The target is a Bro-N domain-containing protein from Bacillales, possibly a single domain of it: MAAEQRLSQVLTKKLGYYVPISEIGYETIWFMKDEVDNKLIPPQIIEHLAQPIIANSASFTDADGNYYLVIIIEIGLPEPYEVWLVNDEIVSDFLGDVD

The starting nanobody, numbered sequentially along its chain: QVQLVETGGGLVQPGGSLRLSCTASGFTFGSKYDNWVRQAPGKGLEWLSGIRVDTGTTYYADSVKGRFTISRDNAKNTLYLQMNSLQPDDTAVYFCAKLVRRRFGRFDIPYYRAYWGQGTQVTVSS

Predicted starting complex, target first:
């Protein structure tokens, strides 16, 4: 639920219309530490995590076909780590002034 | 339709043992890792043990090493967790999780989708 709520809140502001949780896909996903792309999860985050890395993901496809994905890692960290992807590309400044 | 079912939970006294089973039905196999995970009341998920399906290599969290043993019967497509020396803080719902390798479309970002069972309750109490 936290990942869906996060995606709903961010996208509602970013897209300028309400994105309800009911339209957001949710999946628990796992990474193996020796297989993860360091652009996705930096080494300084990985070193604190147990094997395997357990994350929550939330996704939404808008009317134009754009695919939004947030991956959130909480387990094993003092603060959650988030990474945002649009159309399978990591977007480091996706949040901008969204909050 | 694919279903994972955990069995073997129940009430046991401290120091006791239980053997959990996870059976997949209607499943055409593709998992690379099989795992046991638990969730105690009011707590998050805790990974306990895993087995790499193709090699049989086993992995354990420090909290269960020496007490729990993961194994697989490939002929029966069944995953097991033998739990010995159970203590009250082992009380939890226990889940099996089967990991299937996935890749995103245009980018080679590998991850595993987890298929979960419904869980089986283990209660350690006098």

Every structure and outcome here is a computed prediction, and none comes from a binding measurement.

What does S31D, in the nanobody's CDR1, do? The mutant is predicted to bind more tightly than the starting design. Neither serine nor aspartate keeps up a contact with the target, so the contacts do not explain the gain. This mutant becomes the parent, the best design so far, on which further substitutions are made.

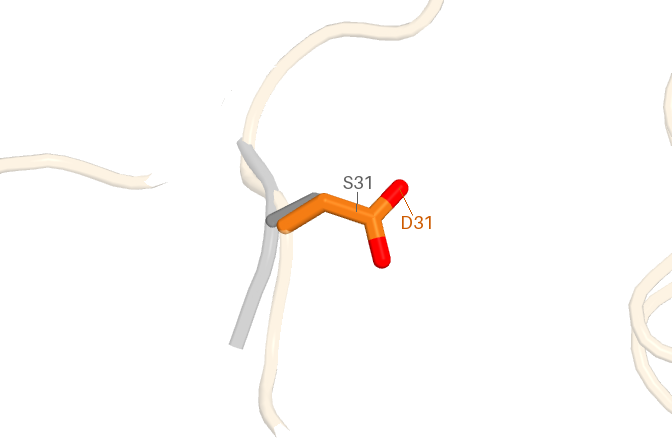
S31D has no target residue near enough to draw; close-ups show the old side chain in gray, the new in orange and any target residues in blue. The close-ups each come from a single predicted structure, whose polar contacts are dashed; only those that persist from model to model count as bonds in the text.

Can lysine stand in for a CDR3 tyrosine, as in Y111K? This mutant is expected to be a weaker binder than the parent. Y111 lies against target I29 and F31 and hydrogen-bonds to target E27, while the lysine version has no reliable placement. Lysine could in principle pair with the glutamate, but it probably cannot replace a ring on that hydrophobic strand.

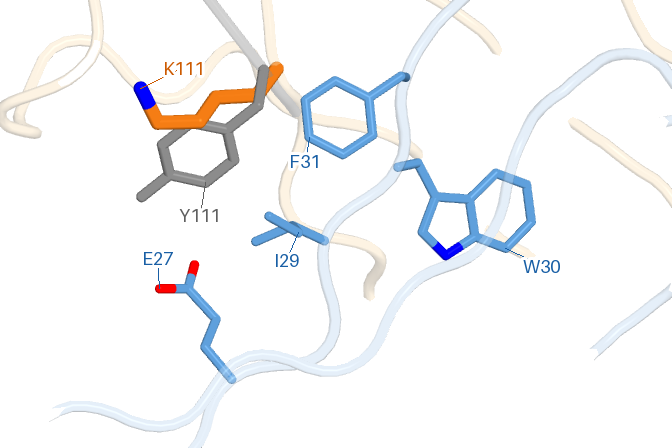
Y111K with target E27, I29, W30 and F31.

What happens when R106G removes a CDR3 side chain? Predicted binding weakens, and the arginine stays. R106 holds target D88 through both a salt bridge and a backbone hydrogen bond; with glycine, the complex becomes uncertain. The lost charge pair or a more flexible loop could be responsible.

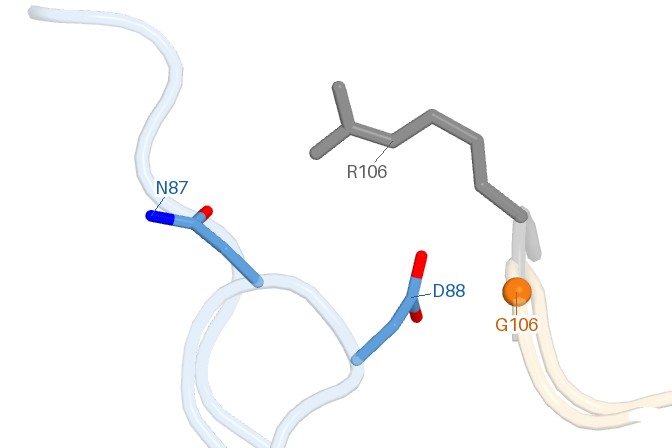
R106G beside target N87 and D88.

And what of glycine one place along, in F107G? The mutant is expected to be a stronger binder and becomes the parent. The phenylalanine rests on target L85 and D88, whereas glycine makes a backbone hydrogen bond to D88. Removing the ring plausibly lets the main chain approach the aspartate, which is better served by a polar partner.

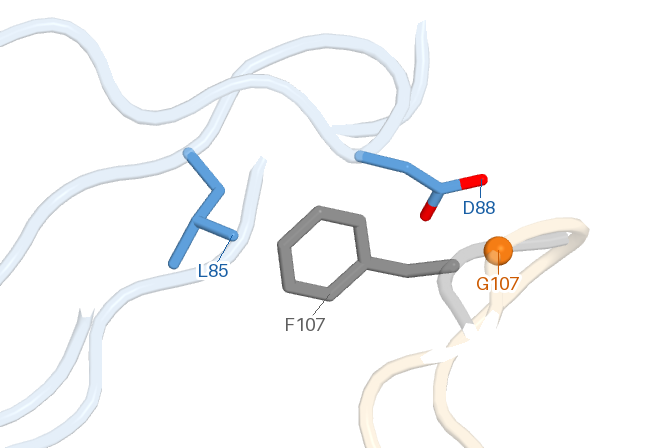
F107G beside target L85 and D88.

How does the nanobody take three new aromatics, N35W/L99W/P110F, across CDR1 and CDR3? It is predicted to bind far more weakly. In the parent, N35 and L99 both press on target W30, and P110 grazes target F31. The mutant finds no dependable binding position. Two tryptophans may crowd the space around W30, though no single substitution can be blamed.

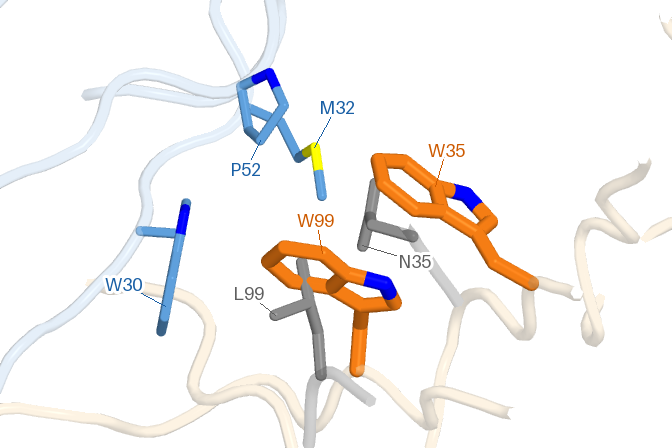
L99W and N35W with target W30, M32 and P52.

What about L99I alone, which only moves a methyl branch? This mutant is expected to be a much weaker binder, so leucine remains. L99 sits against target W30, and with isoleucine the nanobody can no longer be placed with confidence. Since the two are similarly hydrophobic, shape is the likely issue: a branch next to the backbone may fit poorly against the tryptophan.

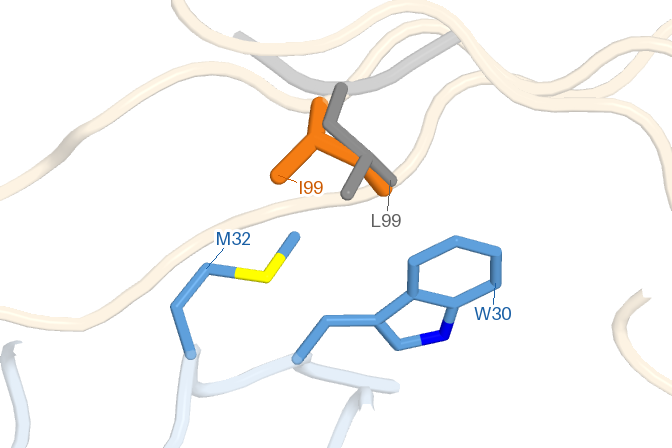
L99I with target W30 and M32.

What follows from K32Y/R106G/G107F, which alters CDR1 and puts phenylalanine back in CDR3? Predicted binding falls steeply. The parent's K32 has no lasting target contact, but R106 and G107 each make a backbone hydrogen bond to target D88. No clear bound arrangement emerges for the mutant. Both CDR3 choices are disfavored in the earlier single comparisons, and the part played by K32Y is unknown.

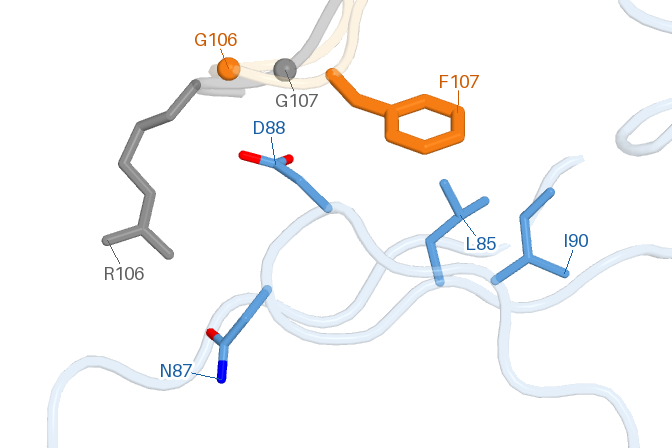
G107F and R106G with target L85, N87, D88 and I90.

How does a new positive charge in CDR1, Y33K, fare? The mutant is predicted to bind much more weakly and is set aside. Y33 leans on M32 in a target loop, while lysine leaves the docking uncertain. Methionine sits well against aromatic rings, and the nearby acidic target E35 apparently offers lysine too little in return.

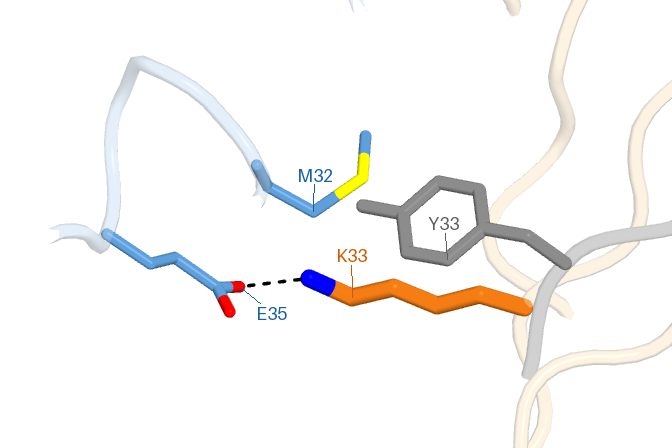
Y33K near target M32 and E35.

What does a larger ring bring to CDR3 in Y112W? The expected result is a weaker binder. Tryptophan keeps the tyrosine's main-chain hydrogen bond with target W30, its packing on target W30 and M32, and a hydrogen bond to target E35. Only the packing against E35 disappears, suggesting that tyrosine's shape fits this spot more closely. The parent keeps Y112.

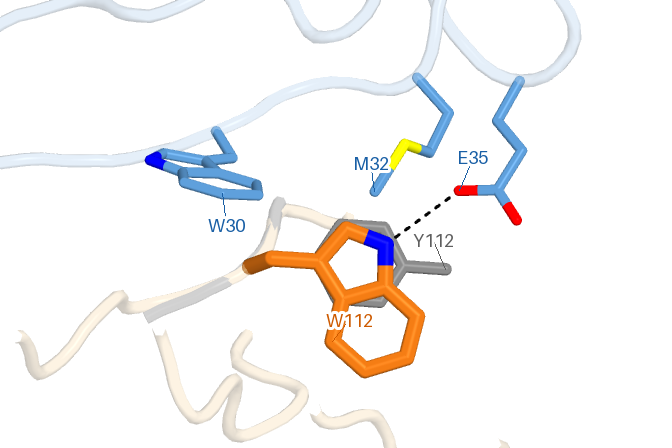
Y112W with target W30, M32 and E35.

And tryptophan elsewhere in CDR3, as F104W? This mutant is predicted to bind far more weakly. F104 nestles among target I29, L69 and I71, all on strands. Tryptophan keeps L69 and I71 but trades I29 for target F31 and Y67, and the nanobody's Y111 stops packing against target E27. The bigger ring seems to shift within the patch and disturb its neighbors, so reaching additional residues need not mean a better fit.

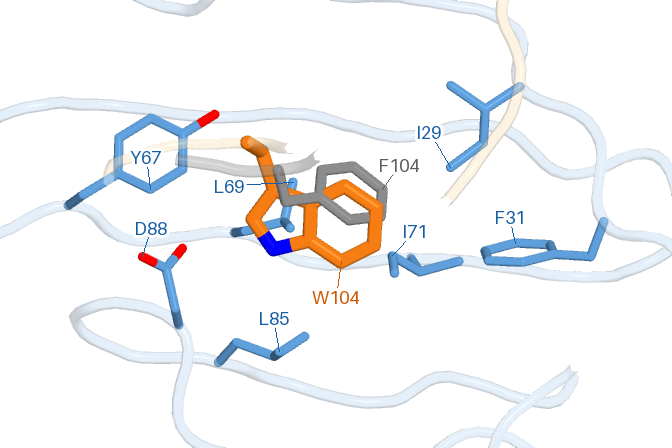
F104W among target I29, F31, Y67, L69 and I71.

What comes of replacing the CDR3 proline, in P110H? The mutant is expected to be a stronger binder and takes over as the parent. Proline and histidine both merely brush target F31, leaving the gain unexplained by contacts. Releasing proline's constraint on the loop backbone is one possibility.

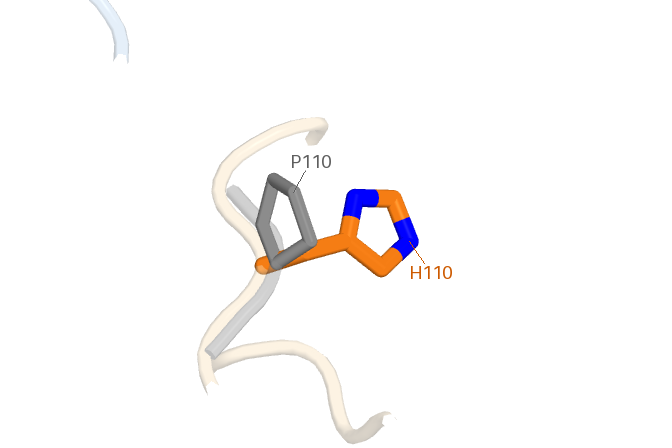
P110H, with no target residue close enough to show.

How does R113F, trading a CDR3 charge for a ring, compare? It is predicted to bind more weakly. R113 forms a salt bridge with target E27, whereas phenylalanine only skims E27 and its neighbor T28. Elsewhere, the nanobody's R102 picks up a salt bridge to E27 and its F104 reaches target F31, but these apparently do not make up for the original pair.

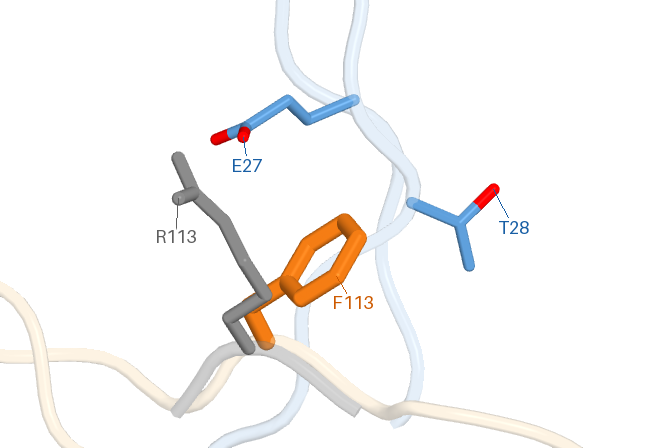
R113F beside target E27 and T28.

What does a branched hydrophobic side chain do in R106I? Weaker binding is predicted, and the parent stands. Arginine and isoleucine both make the backbone hydrogen bond to target D88, so the contacts show no cause. A greasy side chain may simply be less welcome beside an aspartate.

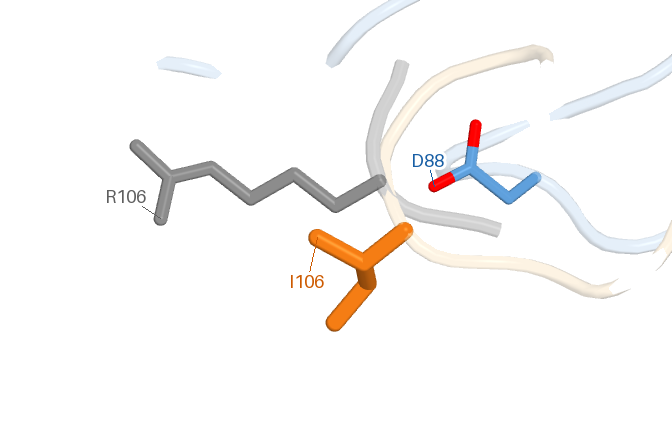
R106I beside target D88.

Where does the CDR3 combination A97F/R106K/I109V lead? The mutant is expected to be a far weaker binder. K106 preserves the backbone bond to target D88, and V109 touches target L40 as isoleucine does. The visible difference is at 97, where alanine sits against target W30 but phenylalanine meets target P52 instead. The ring may be too large for the place beside W30, although its effect is not isolated.

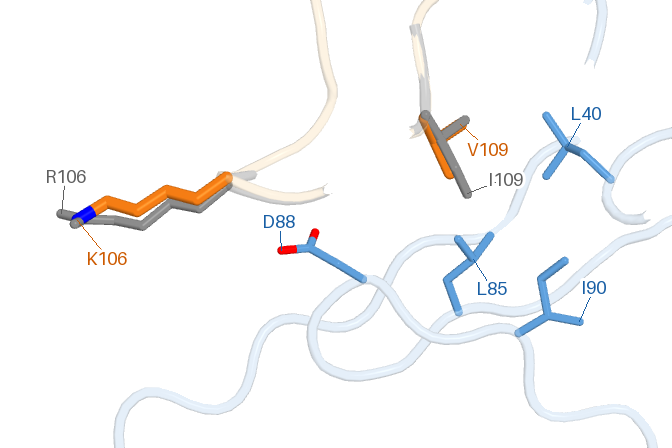
I109V and R106K with target L40, L85, D88 and I90.

What if glutamate joins two of the starting residues, in R106E/G107F/H110P? Binding is predicted to be much weaker. Both backbone hydrogen bonds to target D88 vanish: E106 hardly reaches it, and F107 returns to lying on target L85 and D88. P110 lightly touches target F31 and E35, and the nanobody's framework V37 gains contact with target W30. Repulsion between E106 and D88 is plausible, but the mutant also undoes two favorable substitutions.

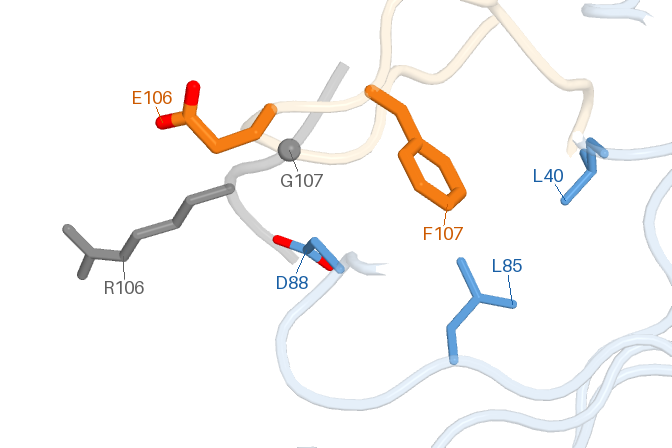
G107F and R106E with target L40, L85 and D88.

How does CDR3 respond to A97V/L99F/R106N? This mutant is predicted to bind more tightly, and all three substitutions pass into the parent. Where L99 meets only target W30, F99 spans target W30, M32 and P52. V97 gives up alanine's contact with W30, and N106 retains the backbone bond to target D88. The broader reach of the flat ring is an appealing explanation, but the credit belongs to the three together.

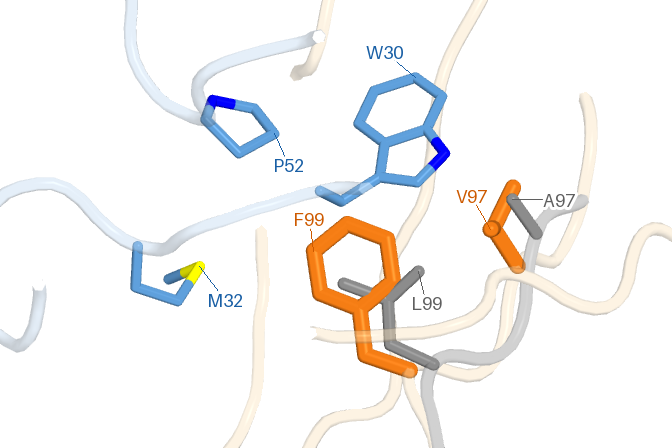
L99F and A97V with target W30, M32 and P52.

What is the effect of three conservative CDR3 substitutions, Y111F/Y112F/R113K? The mutant is expected to be a weaker binder. F111 stays on target I29 and F31, F112 stays on target W30 and M32 and adds F31, and K113 maintains the salt bridge to target E27. Without their hydroxyls, however, position 111 loses its hydrogen bond and packing with E27, and 112 loses both with target E35. Those losses probably matter, though the shorter lysine may contribute too.

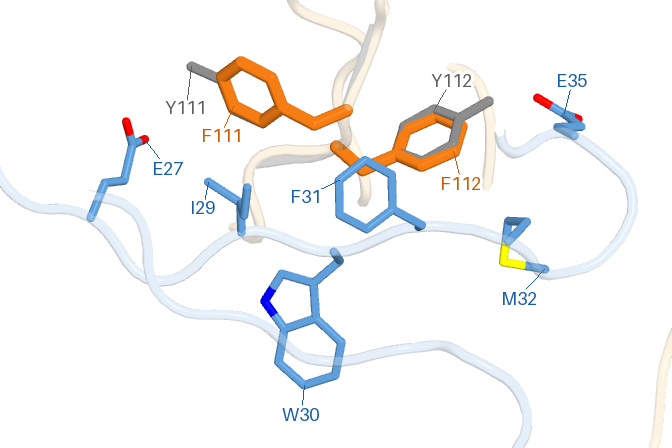
Y112F and Y111F with target E27, I29, W30, F31, M32 and E35.

What does an aliphatic side chain do in G107L? The mutant is predicted to bind more weakly, so glycine stays. Leucine rests against target D88 in place of glycine's backbone hydrogen bond. New contacts, from the nanobody's F104 to target F31 and from its I109 to target D37, do not appear to compensate. As with phenylalanine here, bulk seems to keep the backbone from the aspartate.

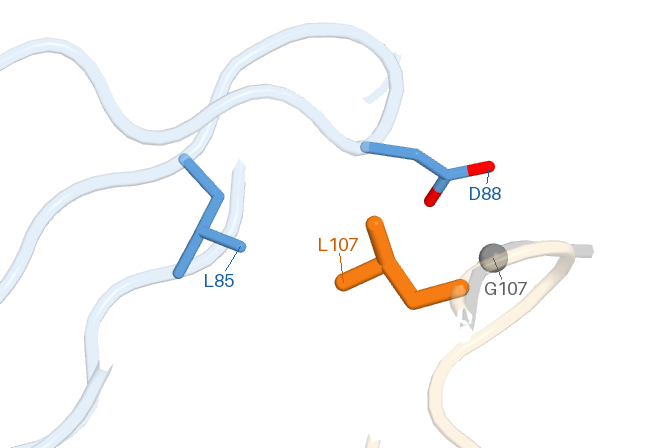
G107L beside target L85 and D88.

How does arginine, with its flat charged tip, serve in Y111R? A much weaker binder is expected. The parent's Y111 covers target E27, I29 and F31 and hydrogen-bonds to E27, while the mutant yields no trustworthy complex. Together with Y111K, this suggests that a positive charge near E27 cannot replace the aromatic ring.

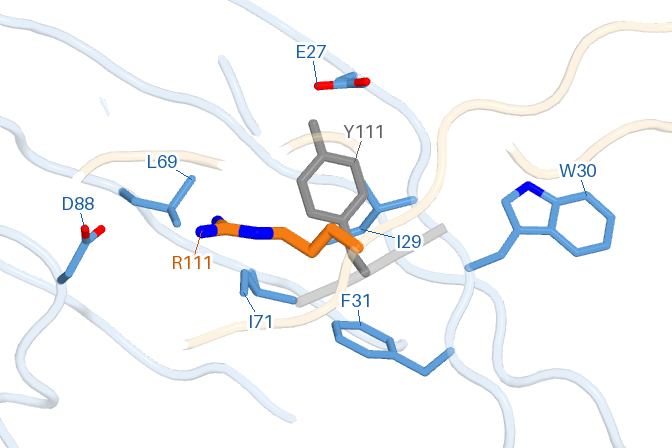
Y111R with target residues including E27, I29, W30 and F31.

The best design overall carries S31D/A97V/L99F/R106N/F107G/P110H. Its interface is modelled with confidence, and it is predicted to bind far more tightly than the starting nanobody.

Its sequence is: QVQLVETGGGLVQPGGSLRLSCTASGFTFGDKYDNWVRQAPGKGLEWLSGIRVDTGTTYYADSVKGRFTISRDNAKNTLYLQMNSLQPDDTAVYFCVKFVRRRFGNGDIHYYRAYWGQGTQVTVSS

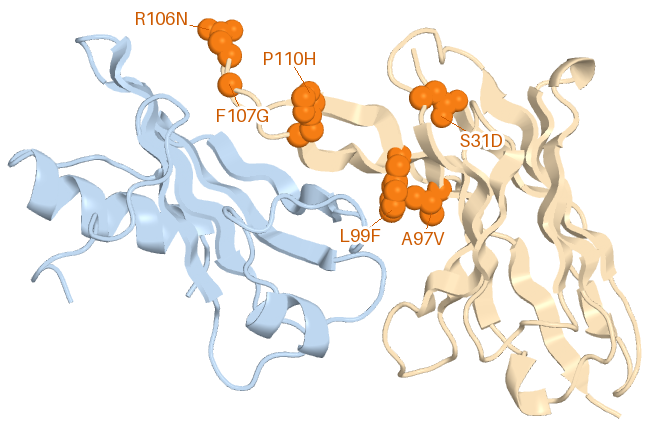
The whole final complex, with the target in pale blue, the nanobody in pale orange and side chains that differ from the start as orange spheres.

What, then, does this target want from a binder? The predictions favor a close hydrophobic fit around target W30, supplied by the nanobody's F99, Y112, A114 and framework W116, with Y112 also pairing backbone to backbone. They favor phenylalanine at 104 for the patch formed by target I29, L69 and I71. The nanobody's I109 on target L40 and its framework W47 on target Q51 and P52 extend the packing.

Where hydrophobic surface meets an acidic residue, the predictions favor tyrosine, which can both pack and hydrogen-bond: the nanobody's Y111 serves target E27, and its Y33 and Y112 serve target E35. Arginine at 113 adds a salt bridge to E27. Target D88 is best met by the nanobody's backbone, with glycine at 107 and a polar residue such as asparagine or arginine at 106. Aspartate at 31 and histidine at 110 are also favored, for reasons the contacts do not reveal.

The predictions disfavor positive charges in place of the tyrosines at 33 and 111, tryptophan at 104 or 112, isoleucine at 99, glycine or isoleucine at 106, bulk at 107 and phenylalanine at 113. Large rings at 35 or 97 and an acid at 106 are also suspect, though they appear only alongside other substitutions.